Reading a Minibinder Interface, Mutation by Mutation

How does a small helical protein grip a surface that is partly oily and partly charged? This site on an SMI1/KNR4 family protein from Actinomycetes mixes aromatic rings with exposed backbone, several acids, a lysine and an arginine. Covering a ring usually pays, but taking water from a charge is costly unless a partner replaces it.

The target: MARDDIAEFARITGVVPGTAGPALPWGDTRAAYGLDLPADYRAFVDAYGPGTVGSRLTPLIPLPPYGVGTGVAALGPVLDVAAEIGALLRGLREKYPEAFPYFFHPEAGGLLAWGGGVGGEQCFWLTEDVDPDAWPVVVWDRADWRRYDMGMVALLNRALGRQDAFLDELVGPRHGEPLWNPER

The starting minibinder: MTVEEKLIELMEKYPDTKESAEEILRMRDEGELDMENIKKVARKFKKKYAGQLEILDFLSESLYKLHVEQ

The predicted pose of the binder on its target:
């Protein structure tokens, strides 16, 4: 559940939740943008705001500097970035379909980007279900694609817990680095 | 435009990509463009060019294109 995953993120990182910026009006996102976002993502944004996971992974967060505006309008720039990532990768799939075995949002059921790593990794939700809490995470490390039947925050916890070698480089060095670095 | 011509343009814009571009062309010339070798090299580039998405995108596309063409 989202609360259990947030509590685990707090335990792993040592950063107390609830220090984030302004709360967002998540109830309006379907009307404004035609989709709802996962509960664990929404709780993470409200609890932690913008920042970097380890030294390498930056989630797309609808707060400054990435999101600007009041109310539901703060999501627009973040969803525009996700759509631009999707359009780029859709173009590559058209040229190299063997290497890109997914559709990309706003294509029906396509991958919706939620974060990027400094090594050029991309993290997505696979938006096949009408319930966003059922969306798996998909990670592309520029060589392989991996699907994880879990939410974003559970994936972050798996990566930071060093429970998956594919995710080790996504979140950065194995020792000495802060595990959550708030943007401010 | 050929992959070689594209890699020359990359090296002109980003001189520190010369060694990587030459490695890609060597892999082509030696028949080493199977997916296992491509994955190994892509992970090397990921470490070398961390934070430089334009370079990573260009090198990745060059590898995919050469793989398809072989």
């Amino acid at each position: 559940m989202a609360r259990d995953d947030i509590a685990e993120f707090a335990r792993i990182t040592g950063v107390v939740p609830g220090t984030a910026g302004p709360a967002l009006p998540w109830g309006d996102t379907r009307a404004a943008y035609g989709l709802d976002l996962p509960a664990d993502y929404r709780a993470f944004v409200d609890a932690y705001g913008p920042g970097t996971v380890g030294s390498r992974l930056t989630p797309l967060i609808p707060l400054p500097p990435y999101g600007v505006g009041t109310g539901v309008a703060a999501l627009g720039p973040v969803l525009d970035v996700a759509a631009e990532i999707g359009a780029l990768l859709r173009g590559l799939r058209e040229k190299y379909p063997e290497a890109f075995p997914y559709f990309f949002h706003p294509e029906a059921g396509g991958l919706l980007a939620w974060g990027g790593g400094v090594g050029g990794e991309q993290c997505f939700w696979l938006t096949e279900d009408v319930d966003p809490d059922a969306w798996p995470v998909v990670v592309w490390d520029r060589a392989d694609w991996r699907r994880y039947d879990m939410g974003m925050v559970a994936l972050l916890n798996r990566a930071l817990g060093r429970q998956d070698a594919f995710l080790d480089e996504l979140v950065g060095p194995r020792h000495g680095e802060p595990l959550w670095n708030p943007e401010r | 435009m050929t992959v070689e011509e594209k890699l020359i343009e990359l090296m002109e814009k980003y001189p520190d990509t010369k060694e990587s571009a030459e490695e890609i062309l060597r892999m082509r010339d030696e028949g080493e463009l199977d997916m296992e070798n491509i994955k190994k090299v892509a992970r090397k580039f990921k470490k070398k060019y961390a934070g430089q998405l334009e370079i990573l995108d260009f090198l990745s596309e060059s590898l995919y294109k050469l793989h398809v063409e072989q």

All structures and binding outcomes here are computed predictions, not measurements. Each trial mutates the best design so far, the incumbent, and mutations carry forward only when the variant replaces it.

1. We begin with N37D, K65Q and H67R. In the binder, Asn37 has no steady partner, Lys65 rests on target Tyr96, and His67 grazes target Glu98. What binding outcome should we expect? Prediction: likely improved, making this the incumbent. Asp37 remains unengaged, Gln65 keeps the tyrosine contact, and Arg67 forms a salt bridge with Glu98. Arginine's reach and dependable charge offer a plausible reason, though three mutations arrive together.

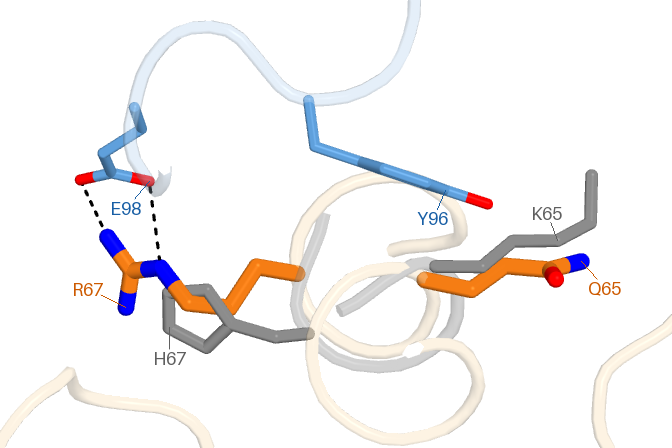
K65Q and H67R beside target Tyr96 and Glu98, with old side chains gray, new ones orange and target residues blue. Dashes in these pictures mark polar contacts in a single prediction; the text follows the consensus of the predictions, so the two can differ.

2. With R67V, which replaces the arginine paired with target Glu98, is binding tightened or loosened? Prediction: loosened, by the look of it, so Arg67 stays. Valine makes no lasting contact, and gains elsewhere with target Leu92, Trp140 and Glu169 do not compensate. This single mutation supports the inference that the salt bridge matters.

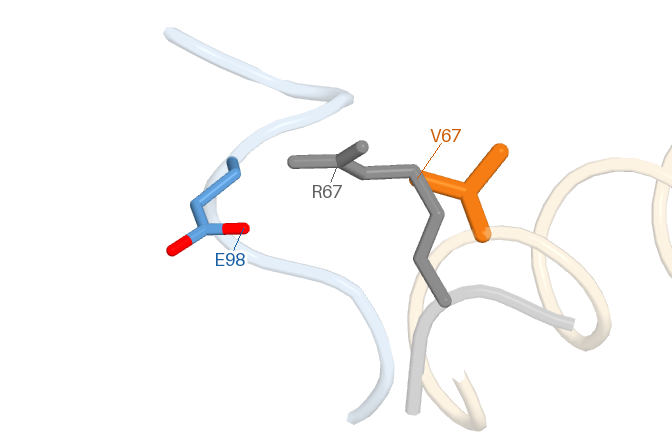
R67V beside target Glu98.

3. Binder Lys46 lies against target Gly119, Glu121 and Glu169, with salt bridges to Glu121 and Asp141. Which way does affinity move with K46T? Prediction: upward, and Thr46 joins the incumbent. Threonine nestles against target Gly119 and Arg142. Contacts alone do not explain why surrendering salt bridges helps; perhaps lysine's pairing in this setting fails to repay the cost of shedding water.

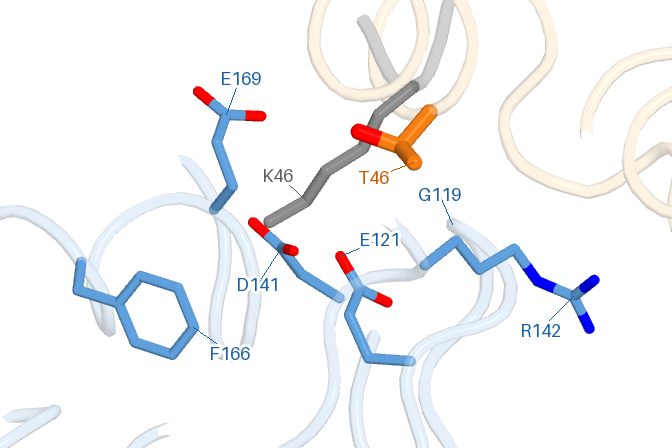
K46T among target Gly119, Glu121, Asp141, Arg142 and Glu169.

4. Consider D34S, T46K and A50P. Binder Asp34 has no steady target contact, Thr46 meets target Gly119 and Arg142, and the binder's Ala50 touches target Val118. Would we anticipate weaker binding? Prediction: yes, far weaker. No reliable bound arrangement emerges. Undoing the previous gain may contribute, but so may either loop mutation, at 34 or 50.

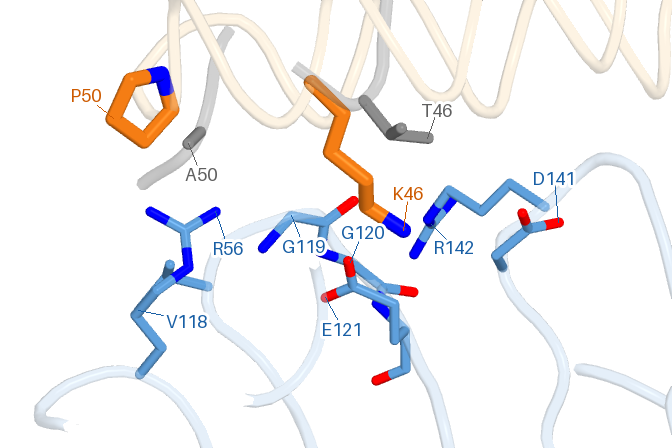
T46K and A50P laid onto the incumbent's pose, near target Val118, Gly119, Glu121 and Arg142.

5. Phe58, in the binder's fourth helix, does not consistently touch the target. What do we expect from F58V? Prediction: likely comparable binding, and the incumbent stands. Valine is equally uninvolved, suggesting that the interface does not need this ring.

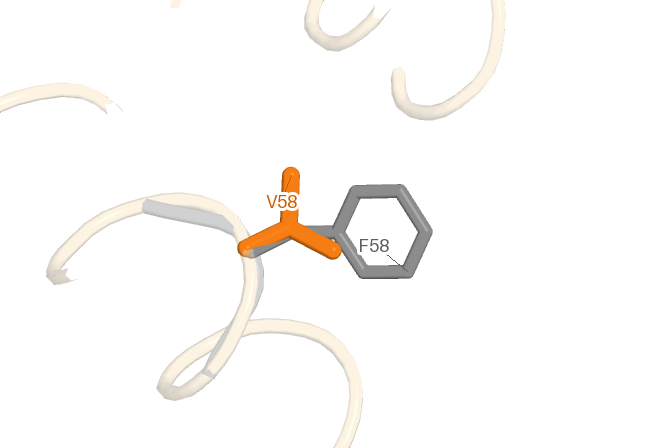
F58V, with no target residue close enough to draw.

6. T46L replaces the third-helix threonine lying against target Gly119 and Arg142. Does the grip tighten or loosen? Prediction: it loosens greatly, leaving no convincing placement for the binder. Leucine is bulkier than threonine and lacks lysine's charge, so it may cover nearby target acids without offering a polar partner.

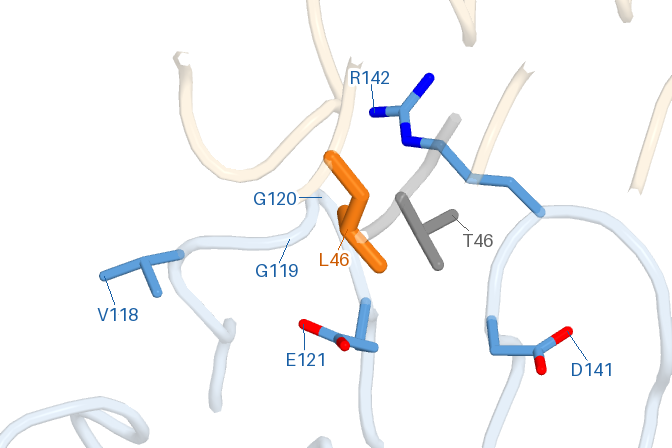
T46L laid onto the incumbent's pose, near target Gly119, Glu121, Asp141 and Arg142.

7. Now take D34S and A50P alone, changing the binder's unengaged aspartate and the alanine touching target Val118. Where does affinity go? Prediction: sharply downward, with no trustworthy complex. Trial 4's loss therefore does not require Lys46. Proline restricts the backbone and could distort its loop, but this pair cannot separate that effect from serine's.

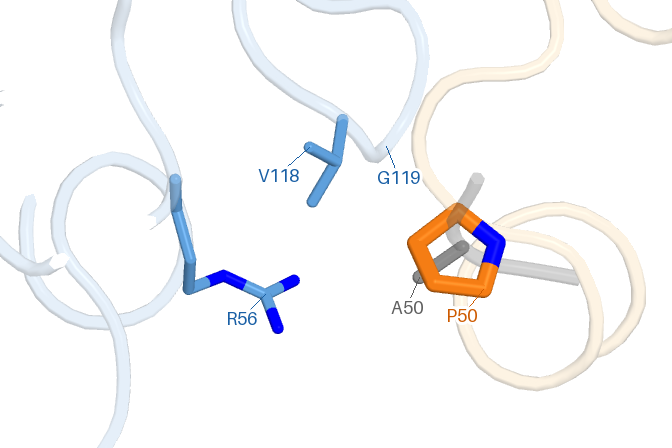
A50P laid onto the incumbent's pose, near target Arg56, Val118 and Gly119.

8. In the binder's fourth helix, Leu56 covers target Gly119 and Gln65 leans on target Tyr96. Should L56T with Q65G bind less well? Prediction: yes, much less well, and its position on the target is uncertain. Threonine offers less nonpolar surface, while glycine removes a side chain and tends to destabilize helices. Either could be responsible.

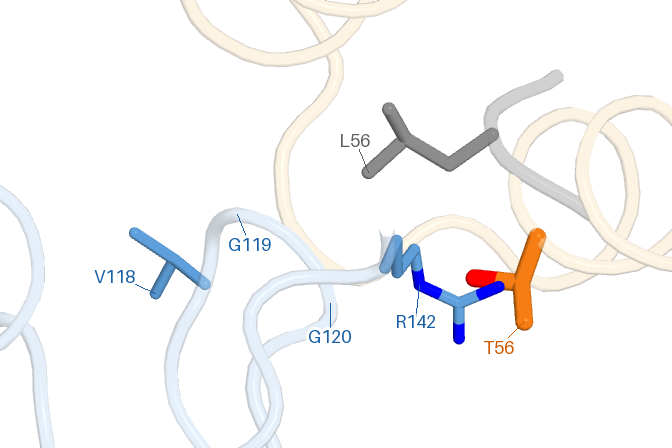
L56T laid onto the incumbent's pose, near target Gly119, Gly120 and Arg142.

9. Next come M35K, T46N and E61Y. Binder Met35 touches target Glu98, and Thr46 meets target Gly119 and Arg142. Binder Glu61 lies against target Leu92 and Tyr96, hydrogen-bonding to that tyrosine and pairing with target Lys95. What is the expected outcome? Prediction: binding is likely much impaired. Lys35 finds no stable partner, Asn46 hydrogen-bonds to the backbone of target Asp141, and Tyr61 retains only Leu92. Binder Gln65 also leaves Tyr96. Losing hold of this target helix plausibly hurts, though no mutation is isolated.

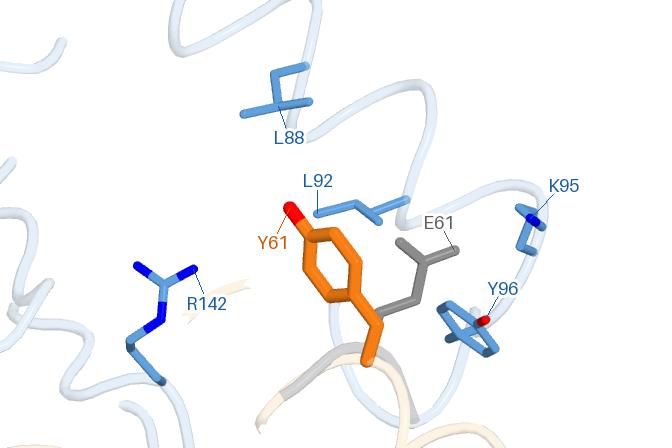
E61Y beside target Leu92, Lys95 and Tyr96.

10. Does D34S by itself, at a loop position without steady target contact, tighten or loosen binding? Prediction: it appears to loosen it. Ser34 is also unengaged, and binder Met35 gains contact with target Ala99, so the contacts do not explain the decline. The loss is smaller than in trial 7, suggesting that proline adds damage there.

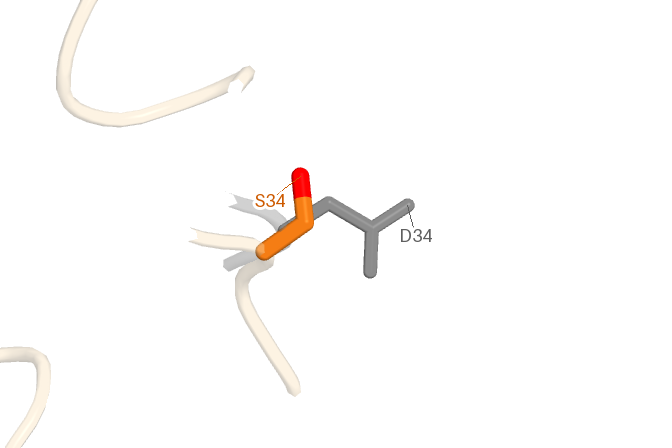
D34S, with no target residue close enough to draw.

11. Ile8, in the binder's first helix, has no regular target partner. Which way does I8K move affinity? Prediction: essentially nowhere, so Ile8 stays. Lysine finds no partner either. Binder Met35 loses its contact with target Glu98, which seems dispensable here.

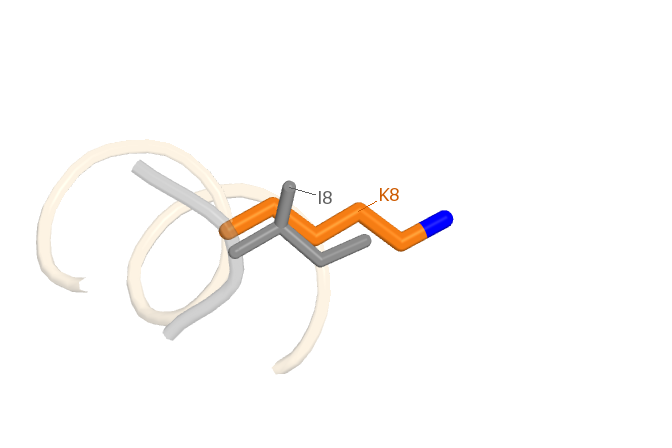
I8K, with no target residue within drawing range.

12. Take R43V, G51M and L56T together. Binder Arg43 touches target Ala143 and pairs with Asp144, binder Gly51 shares a backbone hydrogen bond with target Val118, and binder Leu56 covers target Gly119. Would we anticipate poorer binding? Prediction: yes, far poorer, without a dependable docking geometry. A removed charge, a less flexible loop and reduced packing are all candidates. L56T has now accompanied two large losses, neither time alone.

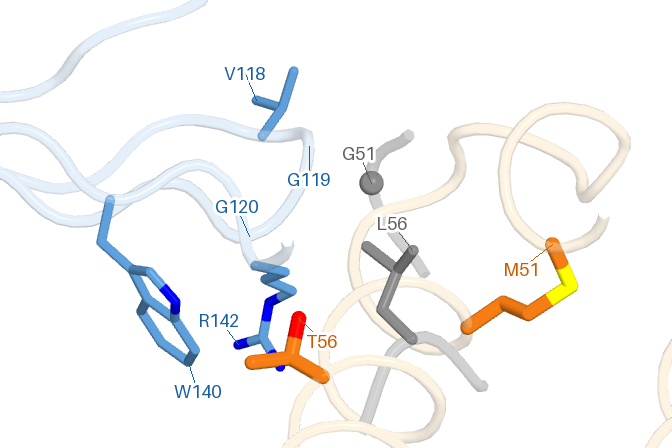
L56T and G51M laid onto the incumbent's pose, near target Val118, Gly119 and Arg142.

13. Binder Lys39 lies along target Ala143 and Asp144, forming a salt bridge with the latter, while binder Gln65 touches target Tyr96. What should K39A with Q65W do? Prediction: likely impair binding severely. The complex is too uncertain to read contacts from. Alanine cannot preserve the charge pair, and tryptophan may crowd the tyrosine; we cannot apportion the loss.

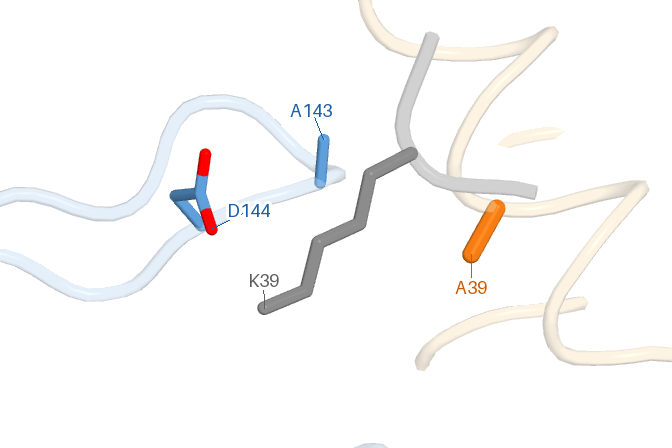
K39A laid onto the incumbent's pose, near target Ala143 and Asp144.

14. M35Y, D57Y and E61M replace, respectively, a contact with target Glu98, a salt bridge to target Arg142, and links to target Leu92, Lys95 and Tyr96. Tighter or looser? Prediction: much looser. The binder shifts. Its Tyr35 hydrogen-bonds to target Asp141, and Met61 meets target Tyr96 and Phe100. Its Tyr57 settles among target residues including Leu88, Leu92 and Trp140, hydrogen-bonding to Gln122 and the Gly120 backbone. Binder Lys39 trades target Asp144 for Asp141. Apparently, plentiful new contacts need not make up for the original charge pairs and alignment.

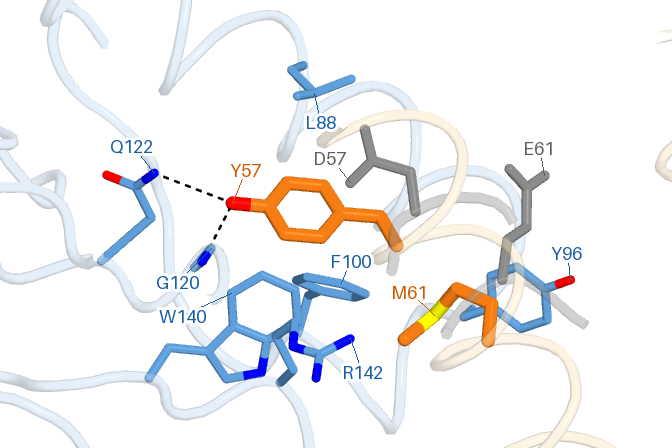
D57Y and E61M among target Leu88, Tyr96, Phe100, Gln122, Trp140 and Arg142.

15. In which direction does affinity move with A50Q, at the loop alanine touching target Val118? Prediction: it stays about level, and Ala50 is kept. Glutamine preserves the contact. Since a larger side chain fits, proline's apparent cost probably concerns backbone shape.

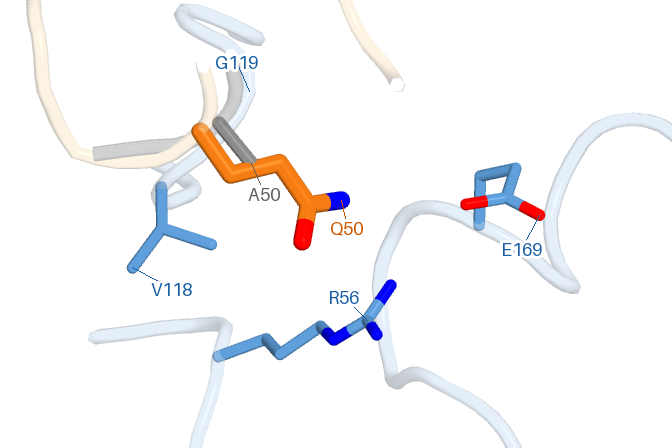
A50Q near target Arg56, Val118 and Glu169.

16. T46Q, D57S and E61V alter the threonine against target Gly119 and Arg142, the aspartate paired with Arg142, and the glutamate engaging target Leu92, Lys95 and Tyr96. Should we expect weaker binding? Prediction: yes, by a wide margin, with no credible bound structure. Removing both acids may leave the target's positive charges unpartnered, although Gln46 could also contribute.

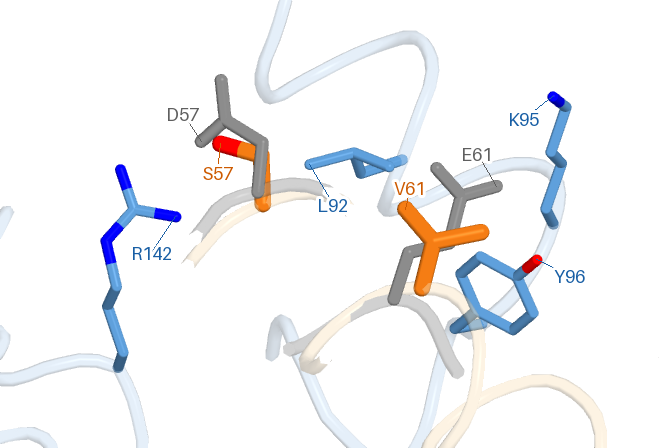
E61V and D57S laid onto the incumbent's pose, near target Lys95, Tyr96 and Arg142.

17. Consider T46K, A50K and L53I. Binder Thr46 touches target Gly119 and Arg142, Ala50 meets target Val118, and Leu53 only brushes target Gly120 and Arg142. What outcome is expected? Prediction: likely comparable binding, so none is adopted. Lys46 pairs with target Glu121, and Ile53 fits against target Gly119, Gly120 and Arg142. Lys50 pairs with target Glu169 but approaches the positive target Arg56, while binder Lys39 loses its hold on target Ala143 and Asp144. Gains and penalties may cancel.

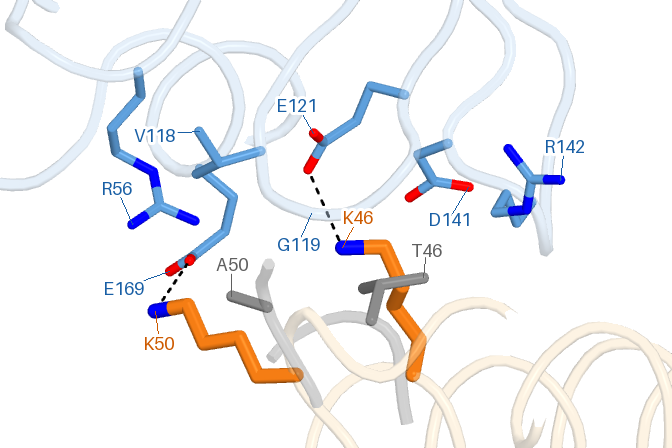
T46K and A50K among target Arg56, Val118, Glu121, Asp141 and Glu169.

18. In the binder's third helix, Ala42 touches target Ala143, and Thr46 meets target Gly119 and Arg142. Do A42L and T46K tighten or loosen binding? Prediction: tighten, it seems, and both enter the incumbent. Leu42 rests on Ala143, while Lys46 touches target Gly119 and Asp141 and pairs with Glu121 and Glu169. Elsewhere, packing is gained at target Ala99 and Gly120, while losses include binder Ala50's contact with target Val118 and binder Tyr64's hydrogen bond to the target backbone. Because threonine beats lysine in trial 3, leucine probably makes the difference, through fuller packing or by giving lysine a better setting.

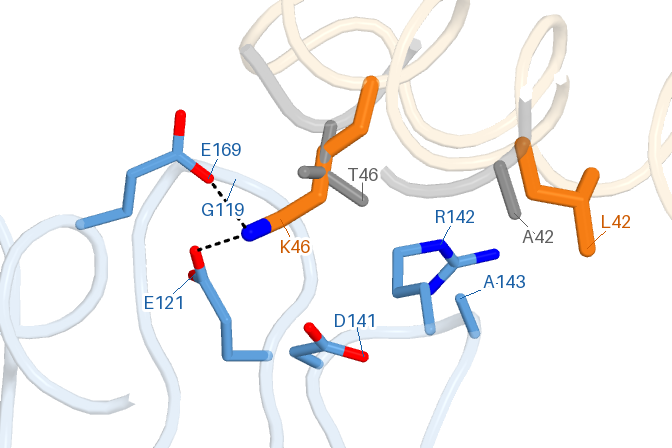
T46K and A42L among target Gly119, Glu121, Asp141, Ala143 and Glu169.

The trial 18 design is the overall best, with a confidently modelled interface and far better predicted binding than the start. It carries N37D, A42L, K65Q and H67R, with position 46 back at its original lysine.

Its sequence: MTVEEKLIELMEKYPDTKESAEEILRMRDEGELDMEDIKKVLRKFKKKYAGQLEILDFLSESLYQLRVEQ

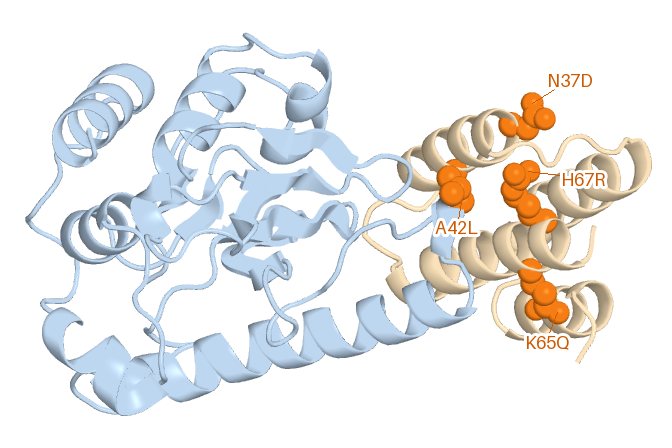
The whole final complex, with the target pale blue, the binder pale orange and side chains that differ from the start as orange spheres.

What, then, does this target want? The predictions favor two binder helices that match its charges while covering its nonpolar patches. On the third helix, positive Lys39, Arg43 and Lys46 face the target acids Asp144, Asp141, Glu121 and Glu169, with nonpolar Leu42 on target Ala143. Position 46 favors a polar side chain: threonine does better alongside Ala42, and lysine serves alongside Leu42. On the fourth helix, Asp57 pairs with target Arg142 and Arg67 with target Glu98, the latter pairing backed by a single mutation. Binder Leu53 and Leu56 cover target Gly120 and Arg142, while binder Glu61, Tyr64 and Val68 gather around target Tyr96.

The predictions disfavor leucine at binder position 46, valine at 67, serine at 34 and probably proline at 50. Combinations that replace the binder's Lys39, Arg43, Leu56, Asp57 or Glu61 also fare badly, though the individual costs remain unresolved. The favored course is to add packing while preserving the charged framework.